A single exposed tyrosine stands out on the face of this target. It lies in a loop, and the first design set three side chains from one of its own loops against it. Around it the surface is mixed: a strand rich in aromatic residues, a helix carrying two glutamates and a lysine, and a loop ending in more acids. A binder here must satisfy both grease and charge.

The target is an N-lysine methyltransferase, KMT5A-like, from Autobranchia (a group of bivalve molluscs). The binder is a nanobody, a single antibody domain that makes contact mainly through three loops, CDR1, CDR2 and CDR3. Both structures and binding outcomes below were computed; nothing was measured at the bench.

Target sequence: MDKKSRTKRKSPLCEAQHWLKENKDPPGFAISTYPTKGRGIITTIYRRKGDFLLHYAGEVISGKEGERREKLGSSGFRFFYRNGRKDLCVDATDETGRFGRLVNHGDKKERNAIMKGIDGHWLLFAISDIDIGDEILYDYGIEELPWKKILENVMICLTYI

Starting nanobody sequence: EVQLVESGGGLVQAGGFLRLSCELRGSSFSFYASAWFRQAPGKEREFVAGMVRGRIYREFVKGRFTISRDNAKSTVYLQMSSLKPEDTAIYFCARGRYSFGLYSGDGYDYWGRGTQVTVSS

Predicted complex (target, then binder):
């Protein structure tokens, strides 16, 4: 059951659903390049703790197919996971213009975002306020179970007419 | 059949260094996540360092331990420096296909039998 119908029109999960439906990244991000670690993603607007940030977008394939591709050439952009009994992979190797694949790792002291598996998607949320120009960083060693079953119900953003 | 073989453990004086090796044998299975864990007597097994998608070199030992790998040799390393008596433990290598559960160990399919590291004062 969706429990968030009365606080704000744009809860973080509602924002995530919107951008998943649009199959686009939200505005307010830019690519930044670093001498040793390559590309990363910065925010160009202020972010509040809890805000939805980015979707780790890519081709969802079986874990077996992901492994086959990885043997042909490692890319660093294949995100392997399990959903129930299914071994799966988000293959974000292709340069599609999407930003989620470019978000870098930050350790416990540096990170400002968390990657969560929700309703078949890997989604980044802010865990602290993030200033304009700050790099988005999450801990690649995700600790929680990959699929938090938020709801078997559909999340609905409520707006008044 | 897949097997992880750790080596490089031993007795070392405080302030010394060791390099642990973990060789994957019996499969060309890809190495999406690699990690080292340790277990001291009477304690729970704990995460030391891990690597996924070529990232996360050091986690809990603040620049003293560095994880690395050599894909041609199917081997993962733990470079240990500035060793302290509290680092005394059995060190285990873990490898897996998943990008989650890396600190708890739930995301790893294969575990080595461990190699002893003893740091004397």
């Amino acid at each position: 059951m969706d429990k968030k119908s009365r606080t704000k029109r744009k809860s973080p999960l509602c924002e995530a659903q919107h951008w998943l439906k649009e199959n686009k990244d939200p505005p307010g991000f830019a690519i930044s390049t670093y001498p040793t670690k390559g590309r990363g993603i910065i925010t160009t607007i202020y972010r509040r703790k809890g805000d939805f940030l980015l979707h780790y977008a890519g081709e969802v394939i079986s874990g077996k197919e992901g492994e086959r591709r990885e043997k042909l050439g490692s890319s660093g952009f294949r995100f392997f996971y399990r959903n129930g009994r299914k071994d799966l992979c988000v293959d974000a190797t292709d340069e599609t213009g999407r930003f989620g694949r470019l978000v870098n790792h930050g350790d416990k002291k540096e990170r400002n975002a968390i990657m969560k598996g929700i309703d078949g998607h890997w989604l980044l949320f802010a865990i602290s306020d993030i200033d304009i120009g700050d790099e988005i960083l999450y801990d690649y060693g995700i600790e929680e179970l990959p699929w938090k079953k938020i709801l078997e119900n559909v999340m609905i953003c409520l707006t008044y007419i | 059949e897949v097997q992880l073989v750790e080596s490089g453990g031993g007795l070392v004086q405080a302030g010394g260094f060791l390099r642990l090796s973990c060789e994957l044998r019996g499969s060309s299975f890809s190495f999406y996540a690699s990690a080292w864990f340790r277990q001291a007597p009477g304690k729970e097994r704990e995460f030391v360092a891990g690597m996924v998608r070529g990232r996360i070199y050091r986690e809990f030992v603040k620049g003293r331990f560095t994880i690395s790998r050599d894909n041609a040799k199917s081997t993962v390393y733990l470079q240990m420096s500035s060793l302290k008596p509290e680092d005394t433990a059995i060190y285990f290598c873990a490898r897996g296909r998943y990008s989650f559960g890396l600190y708890s160990g739930d995301g790893y399919d294969y575990w080595g039998r461990g190699t002893q590291v003893t740091v004397s004062s």

Residues are numbered sequentially along each chain, so the nanobody numbers do not follow a standard antibody scheme.

The tyrosine is the target's Tyr140. In the starting model, the binder's Val52, Arg53 and Arg55, all in CDR2, packed against it. CDR1 lay over the helix, where the binder's Phe29, Ser30 and Tyr32 met the target's Glu67 and Glu70. CDR3 ran along the aromatic strand, the target's Phe79 to Arg82, and reached the loop from Asp139 to Glu143. Each variant below was compared with the working design, meaning the best one found up to that point.

## Variant 1: Ser27Thr and Glu59Asp

The first variant carried two mutations, Ser27Thr in CDR1 and Glu59Asp in CDR2. Neither original residue had a steady contact with the target. Both changes were conservative: threonine adds a methyl group to serine's hydroxyl side chain, and aspartate is a shorter glutamate.

The pair was predicted to help binding, and it became the working design. Yet neither new residue touched the target steadily, and the binder's Ser30 lost its packing on the target's Glu70. The contacts do not explain the gain, nor show which mutation produced it.

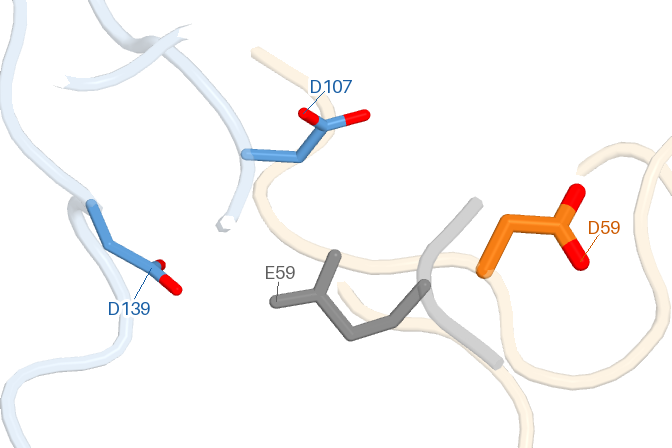
Close-up of Glu59Asp near the target's Asp107 and Asp139, with the old side chain in gray, the new one in orange and the target's residues in blue. Throughout, dashed lines are the polar contacts of just the one model drawn; the text goes by what most predictions agree on, which may be fewer bonds.

## Variant 2: Ile56Thr

Ile56 sits in CDR2, where it made only marginal contact with the target's His105. The mutation Ile56Thr replaced a greasy side chain with a smaller, more polar one.

With Ile56Thr, the overall complex was predicted to be more loosely bound, so the working design stayed as it was. Thr56 had no steady contact with the target. Two CDR3 contacts also disappeared: a hydrogen bond from Ser99 to the backbone of the target's Phe80, and the packing of Tyr103 on the target's Glu143. The loss of hydrophobic surface at position 56 may have contributed.

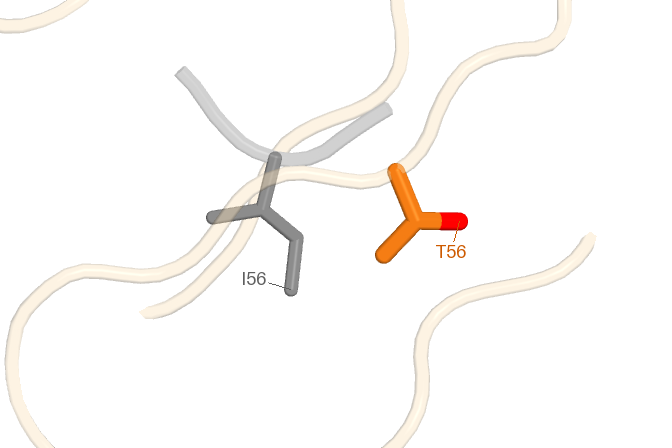
Close-up of Ile56Thr, with no target residue close enough to be drawn.

## Variant 3: Ser30Ala and Gly101His

This variant joined Ser30Ala in CDR1 to Gly101His in CDR3. In the working design, Ser30 no longer had a steady contact. Gly101 had no side chain to offer, but its backbone was hydrogen-bonded to the backbone of the target's Ile142.

Predicted binding went down against the working design, which was kept. Ala30 now packed on the target's Glu70, and His101 preserved the backbone pairing with Ile142. The listed contacts therefore do not account for the loss, and the two mutations cannot be separated.

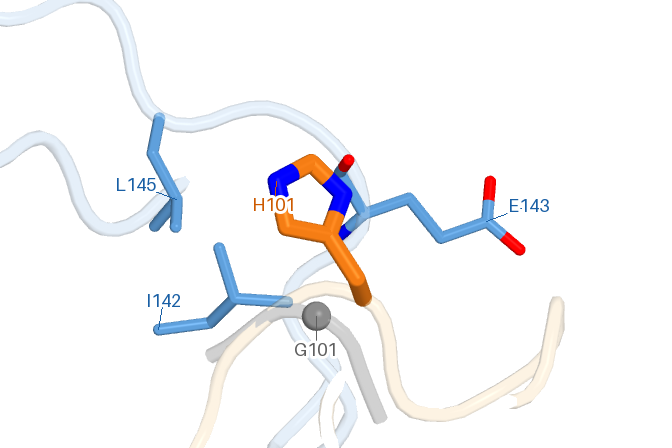
Close-up of Gly101His beside the target's Ile142, Glu143 and Leu145.

## Variant 4: Tyr98Ala

Tyr98, in CDR3, packed on the target's Tyr81, Arg82 and Asp87 and hydrogen-bonded to Asp87. It combined a broad aromatic ring with a polar hydroxyl. Tyr98Ala removed both, leaving a single methyl group.

Once Tyr98Ala was introduced, the modelled interaction between binder and target weakened greatly, and the mutation was not carried forward. The model gave no trustworthy placement for the variant, so its new contacts are unknown. The likeliest reason is the loss of the large aromatic side chain, which alanine cannot replace.

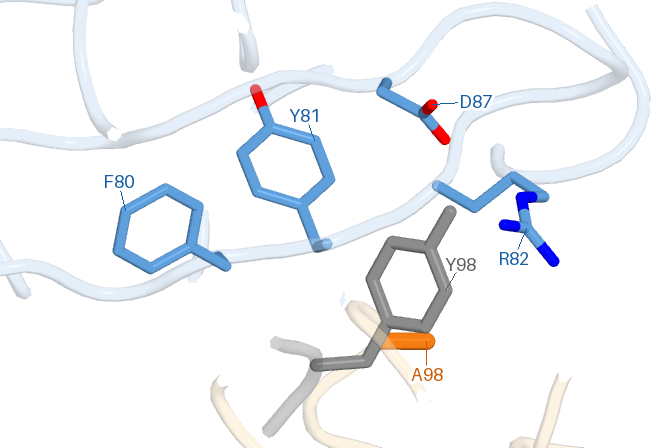
Close-up of Tyr98Ala among the target's Phe80, Tyr81, Arg82 and Asp87.

## Variant 5: Ser28Arg

Ser28 lies in CDR1 at the edge of the helix, where it just grazed the target's Lys71. Ser28Arg put a long, positively charged side chain in place of a small, neutral one.

The prediction placed this variant far below the working design, which again stood. No reliable pose emerged, so the arginine's actual neighbors cannot be named. Since Lys71 is also positive, repulsion between like charges is a reasonable inference.

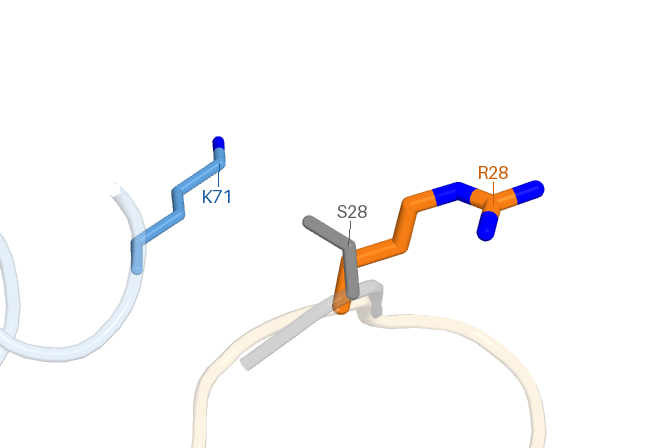
Close-up of Ser28Arg near the target's Lys71, with the variant laid onto the earlier design's pose.

## Variant 6: Tyr32Gly, Tyr98Lys and Ser99Thr

Three mutations came together here. Tyr32 in CDR1 packed on the target's Arg78 and Phe80, and its side chain hydrogen-bonded to the backbone of Arg78. Tyr98 in CDR3 held the contacts described for variant 4. Next to it, Ser99 packed on the target's Phe79, paired backbone to backbone with Phe80, and made a further side-chain hydrogen bond to Phe80's backbone.

The combination was predicted to hurt binding badly, and the working design did not change. Without a dependable pose, the new contacts could not be read. Losing the tyrosine at position 98 had already been costly by itself, so it probably contributed here, but the shares of the other two mutations remain unknown.

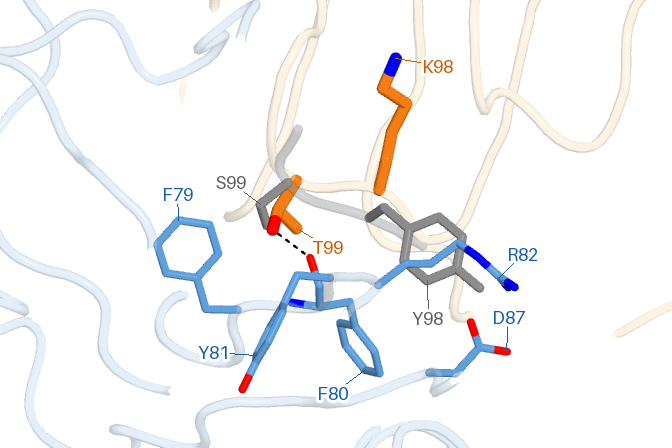
Close-up of Ser99Thr and Tyr98Lys near the target's Phe79, Phe80, Tyr81, Arg82 and Asp87.

## Variant 7: Arg58Tyr, Phe100Ser and Leu102Tyr

This variant changed one CDR2 residue and two in CDR3. Arg58 had no steady contact. Phe100 packed into a hydrophobic group on the target, formed by Tyr81, Ile142, Pro146 and Trp147, while Leu102 packed on the target's Gly141.

With all three mutations, the overall complex was predicted to be much more loosely bound, and none was kept. The model again offered no pose worth interpreting. Small, polar serine is a poor substitute for phenylalanine among greasy neighbors, which may be part of the reason, though this variant alone cannot isolate it.

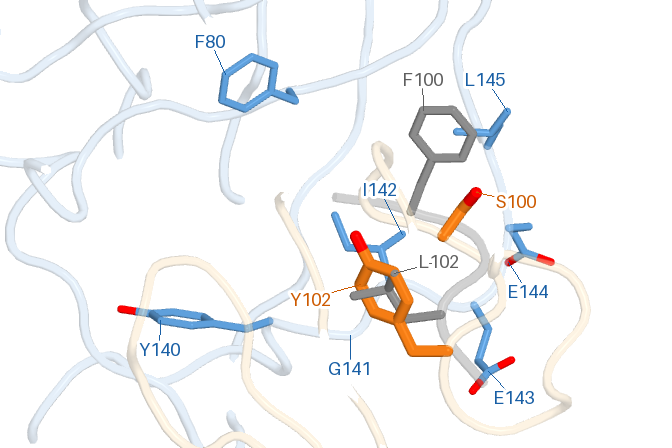
Close-up of Phe100Ser and Leu102Tyr around the target's Phe80, Tyr140, Gly141, Ile142, Glu143, Glu144 and Leu145.

## Variant 8: Tyr32Arg

Position 32 was changed again, this time alone. Tyr32 still packed on the target's Arg78 and Phe80 and bonded to Arg78's backbone. Tyr32Arg exchanged the aromatic ring for a long, positively charged side chain.

Predicted binding went up against the working design, and Arg32 was carried forward. It formed a salt bridge with the target's Glu67 while still packing on Phe80. In CDR3, Tyr98 gained packing on Trp147, Ser99 on Phe80, and Phe100 on Phe79. Arg53 lost its packing on Gly76, and Leu102 lost its packing on Gly141. The attraction between arginine and the acidic Glu67 is the probable source of the gain.

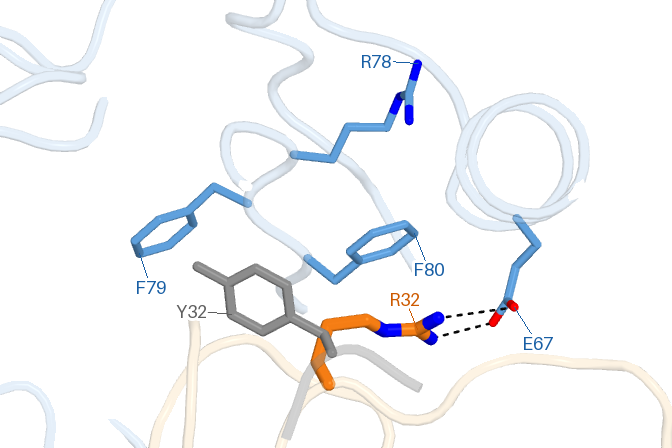
Close-up of Tyr32Arg beside the target's Glu67, Arg78, Phe79 and Phe80.

## Variant 9: Phe100Gly

Phe100 now packed on five target residues: Phe79, Trp122, Ile142, Pro146 and Trp147. Phe100Gly deleted the side chain entirely.

Once Phe100Gly was introduced, the predicted interaction weakened severely, and the working design kept its phenylalanine. No confident placement was available to show what replaced the lost contacts. Glycine has no side chain with which to cover this hydrophobic surface, a likely reason for the drop.

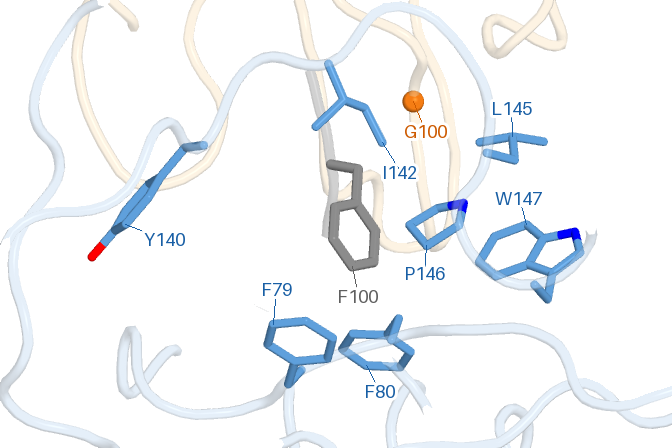
Close-up of Phe100Gly among the target's Phe79, Phe80, Tyr140, Ile142, Leu145, Pro146 and Trp147, with the variant laid onto the earlier design's pose.

## Variant 10: Ser34Met, Asp59Glu and Phe100Val

Here Ser34Met in CDR1 and Asp59Glu in CDR2 accompanied Phe100Val in CDR3. Ser34 and Asp59 had no steady contacts, and Asp59Glu restored the starting residue. Phe100 had the five hydrophobic neighbors just listed.

The prediction placed this variant above the working design, and all three mutations were carried forward. Val100 kept its packing on Phe79, Trp122, Ile142 and Pro146, giving up only Trp147. Met34 and Glu59 stayed clear of the target. Elsewhere, the binder's Phe31 gained packing on Ser74 and Gly76, and Leu102 gained a backbone pairing with Gly141. Against that, Gly101 lost a backbone pairing with Tyr140, and Leu102 lost its packing on Ile142 and Leu145. Valine is smaller than phenylalanine but still hydrophobic, which probably let it serve here. The gain itself belongs to the trio.

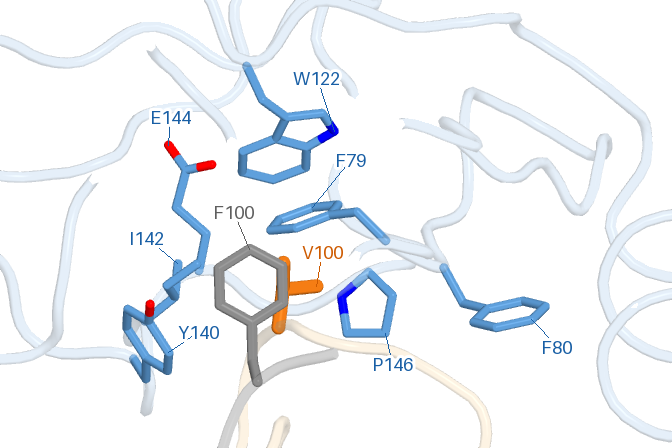
Close-up of Phe100Val among the target's Phe79, Phe80, Trp122, Tyr140, Ile142, Glu144 and Pro146.

## Variant 11: Arg55Pro, Ile56Val and Tyr98Phe

Two CDR2 mutations were combined with one in CDR3. Arg55 packed on the target's Lys37, His105 and Tyr140, and hydrogen-bonded to Asn104 and to the backbone of Lys37. Ile56 used its own backbone to bond with His105. Tyr98 packed on Phe80, Tyr81, Arg82 and Asp87, with hydrogen bonds to the last two.

The combination was predicted to be neutral for binding, and the working design was left unchanged. Pro55 did little more than brush His105, whereas Val56 packed on His105 and Tyr140. Phe98 kept all of Tyr98's packing but lost both hydrogen bonds. Phe31 lost its contacts with Ser74 and Gly76, and Tyr57 its packing on Tyr140, while Ser30 gained a hydrogen bond to Glu67 and Lys62 a salt bridge with Glu110. Glu59 now sat close to the like-charged Asp107. Keeping an aromatic ring at position 98 probably limited the damage, although gains and losses may simply have offset one another.

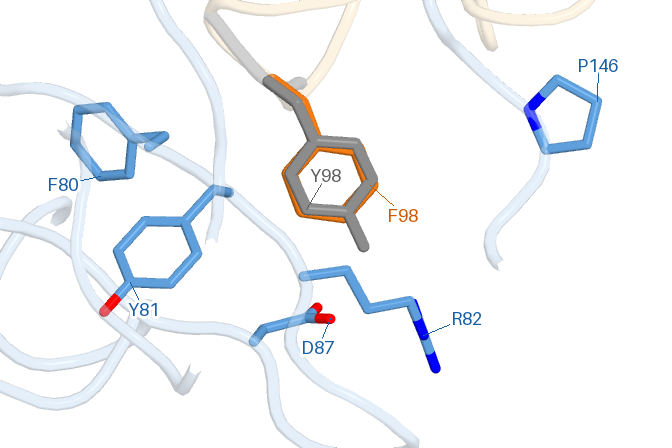
Close-up of Tyr98Phe near the target's Phe80, Tyr81, Arg82, Asp87 and Pro146.

## Variant 12: Ser28Met

Ser28, by now only skimming the target's Glu70, was replaced by a longer, uncharged, hydrophobic residue in Ser28Met.

With Ser28Met, the overall complex was predicted to be just as tightly bound, and the working design kept its serine. Met28 packed on the target's Lys71, but this extra contact brought no predicted benefit. Unlike arginine, methionine carries no charge to repel the lysine, which may be why it was tolerated.

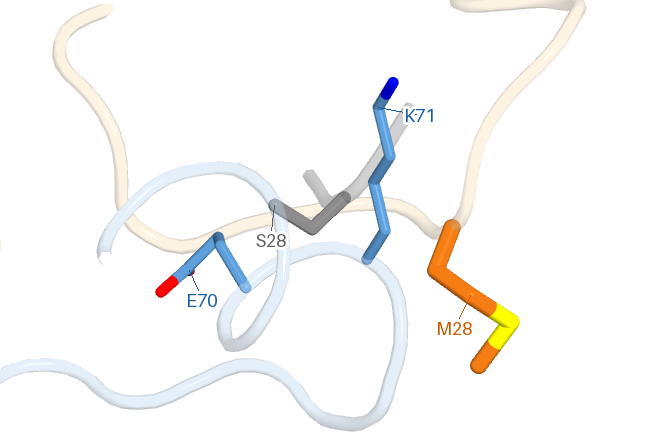
Close-up of Ser28Met near the target's Glu70 and Lys71, with the old binder laid onto the new pose.

## Variant 13: Ser30Asp

Ser30 made slight contact with the target's Glu70 and Ser74. Ser30Asp introduced a negative charge at this edge of CDR1.

Predicted binding rose against the working design, and Asp30 was carried forward. The new residue packed on Glu70 despite their like charges, and the backbone hydrogen bond from Ile56 to His105 was lost. Neither change explains the improvement; two nearby acids would ordinarily be expected to repel.

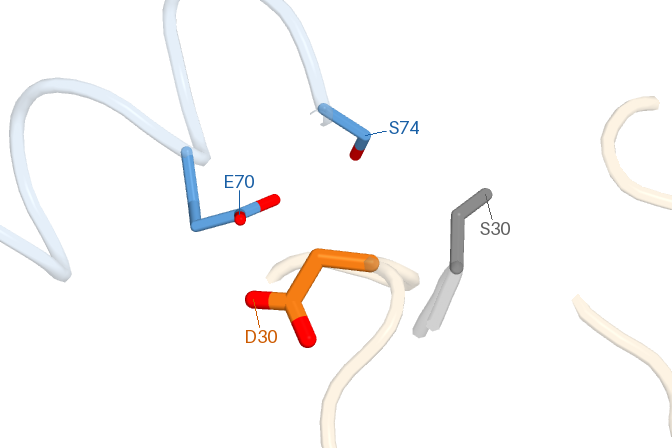
Close-up of Ser30Asp beside the target's Glu70 and Ser74.

## Variant 14: Ser99Gln

Ser99 still packed on the target's Phe79 and bonded to Phe80 through both backbone and side chain. Ser99Gln kept a polar group but made the side chain considerably larger.

After Ser99Gln, the modelled interaction was far weaker, and the working design retained Ser99. Gln99 kept the packing on Phe79 and the backbone pairing with Phe80, but not the side-chain hydrogen bond. Arg55 gained contacts with Lys37 and His105, while Asp30 lost its packing on Glu70, Arg32 on Glu67, and Arg53 on Gly76. The greater size of glutamine may have disturbed a snug fit.

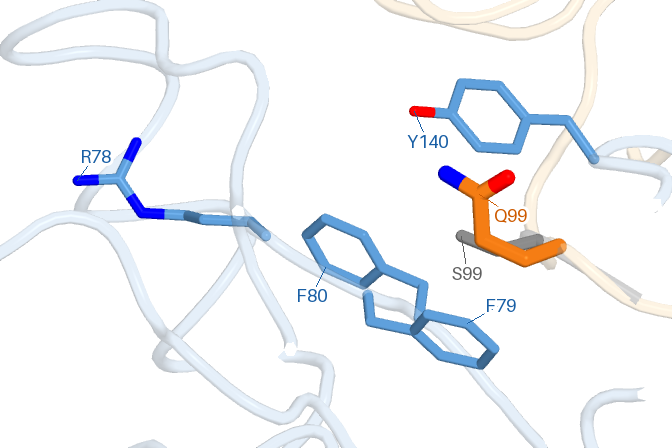
Close-up of Ser99Gln near the target's Arg78, Phe79, Phe80 and Tyr140.

## Variant 15: Arg55Met and Gly101Leu

Arg55 packed on the target's Tyr140 and hydrogen-bonded to Asn104, while Gly101 kept its backbone pairing with Ile142. Arg55Met removed a charge, and Gly101Leu added a bulky side chain where there had been none.

The prediction placed the pair far below the working design, so neither mutation was adopted. No believable pose was obtained. Added bulk at position 101 is one possible cause, but the loss of Arg55 cannot be excluded.

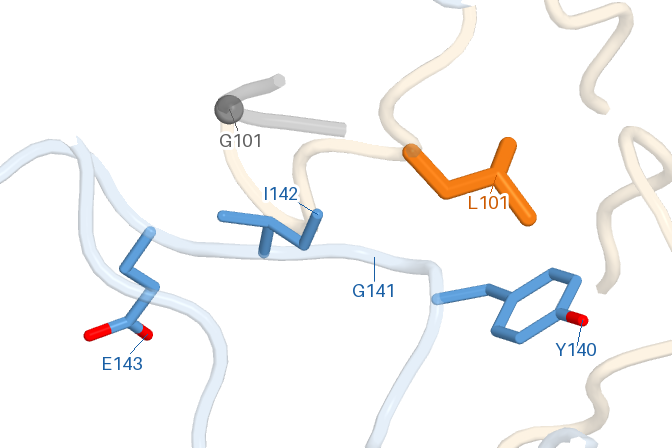
Close-up of Gly101Leu near the target's Tyr140, Gly141, Ile142 and Glu143, with the variant laid onto the earlier design's pose.

## The final design

The best design overall was the one reached with Ser30Asp. It differs from the start by Ser27Thr, Ser30Asp, Tyr32Arg, Ser34Met and Phe100Val, and its binding was predicted to be far better than that of the start.

Final nanobody sequence: EVQLVESGGGLVQAGGFLRLSCELRGTSFDFRAMAWFRQAPGKEREFVAGMVRGRIYREFVKGRFTISRDNAKSTVYLQMSSLKPEDTAIYFCARGRYSVGLYSGDGYDYWGRGTQVTVSS

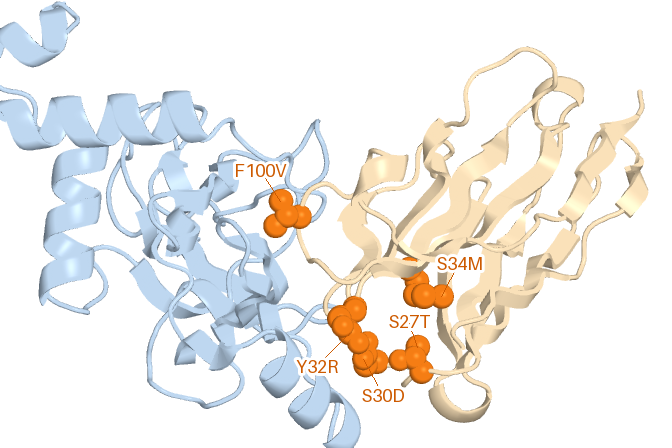
The whole final complex, with the target in pale blue, the binder in pale orange, and the side chains that differ from the start shown as orange spheres.

## What this target wants from a binder

The predictions favor a CDR3 that lies along the target's aromatic strand. Position 98 wants an aromatic ring: alanine was very costly, while phenylalanine was tolerated alongside two other mutations. Position 100 wants a hydrophobic side chain to meet Phe79, Trp122 and Ile142. Phenylalanine and valine both served, glycine failed alone, and serine failed in company. Position 99 favors small serine, since glutamine was strongly disfavored. Glycine looks safest at 101, though both replacements there were tested with a second mutation.

In CDR1, position 32 rewards a positive charge that can reach Glu67. Position 28 should avoid one, because Lys71 is close by. Aspartate at 30 was favored for reasons the contacts do not reveal.

In CDR2, Arg53 and Arg55 both meet Tyr140, but Arg53 was never varied and the evidence on Arg55 is mixed. Position 56 seems to prefer a hydrophobic residue to threonine. The broader lesson is to match charge to the acidic helix, keep grease against grease, and avoid bulk where the two backbones pair.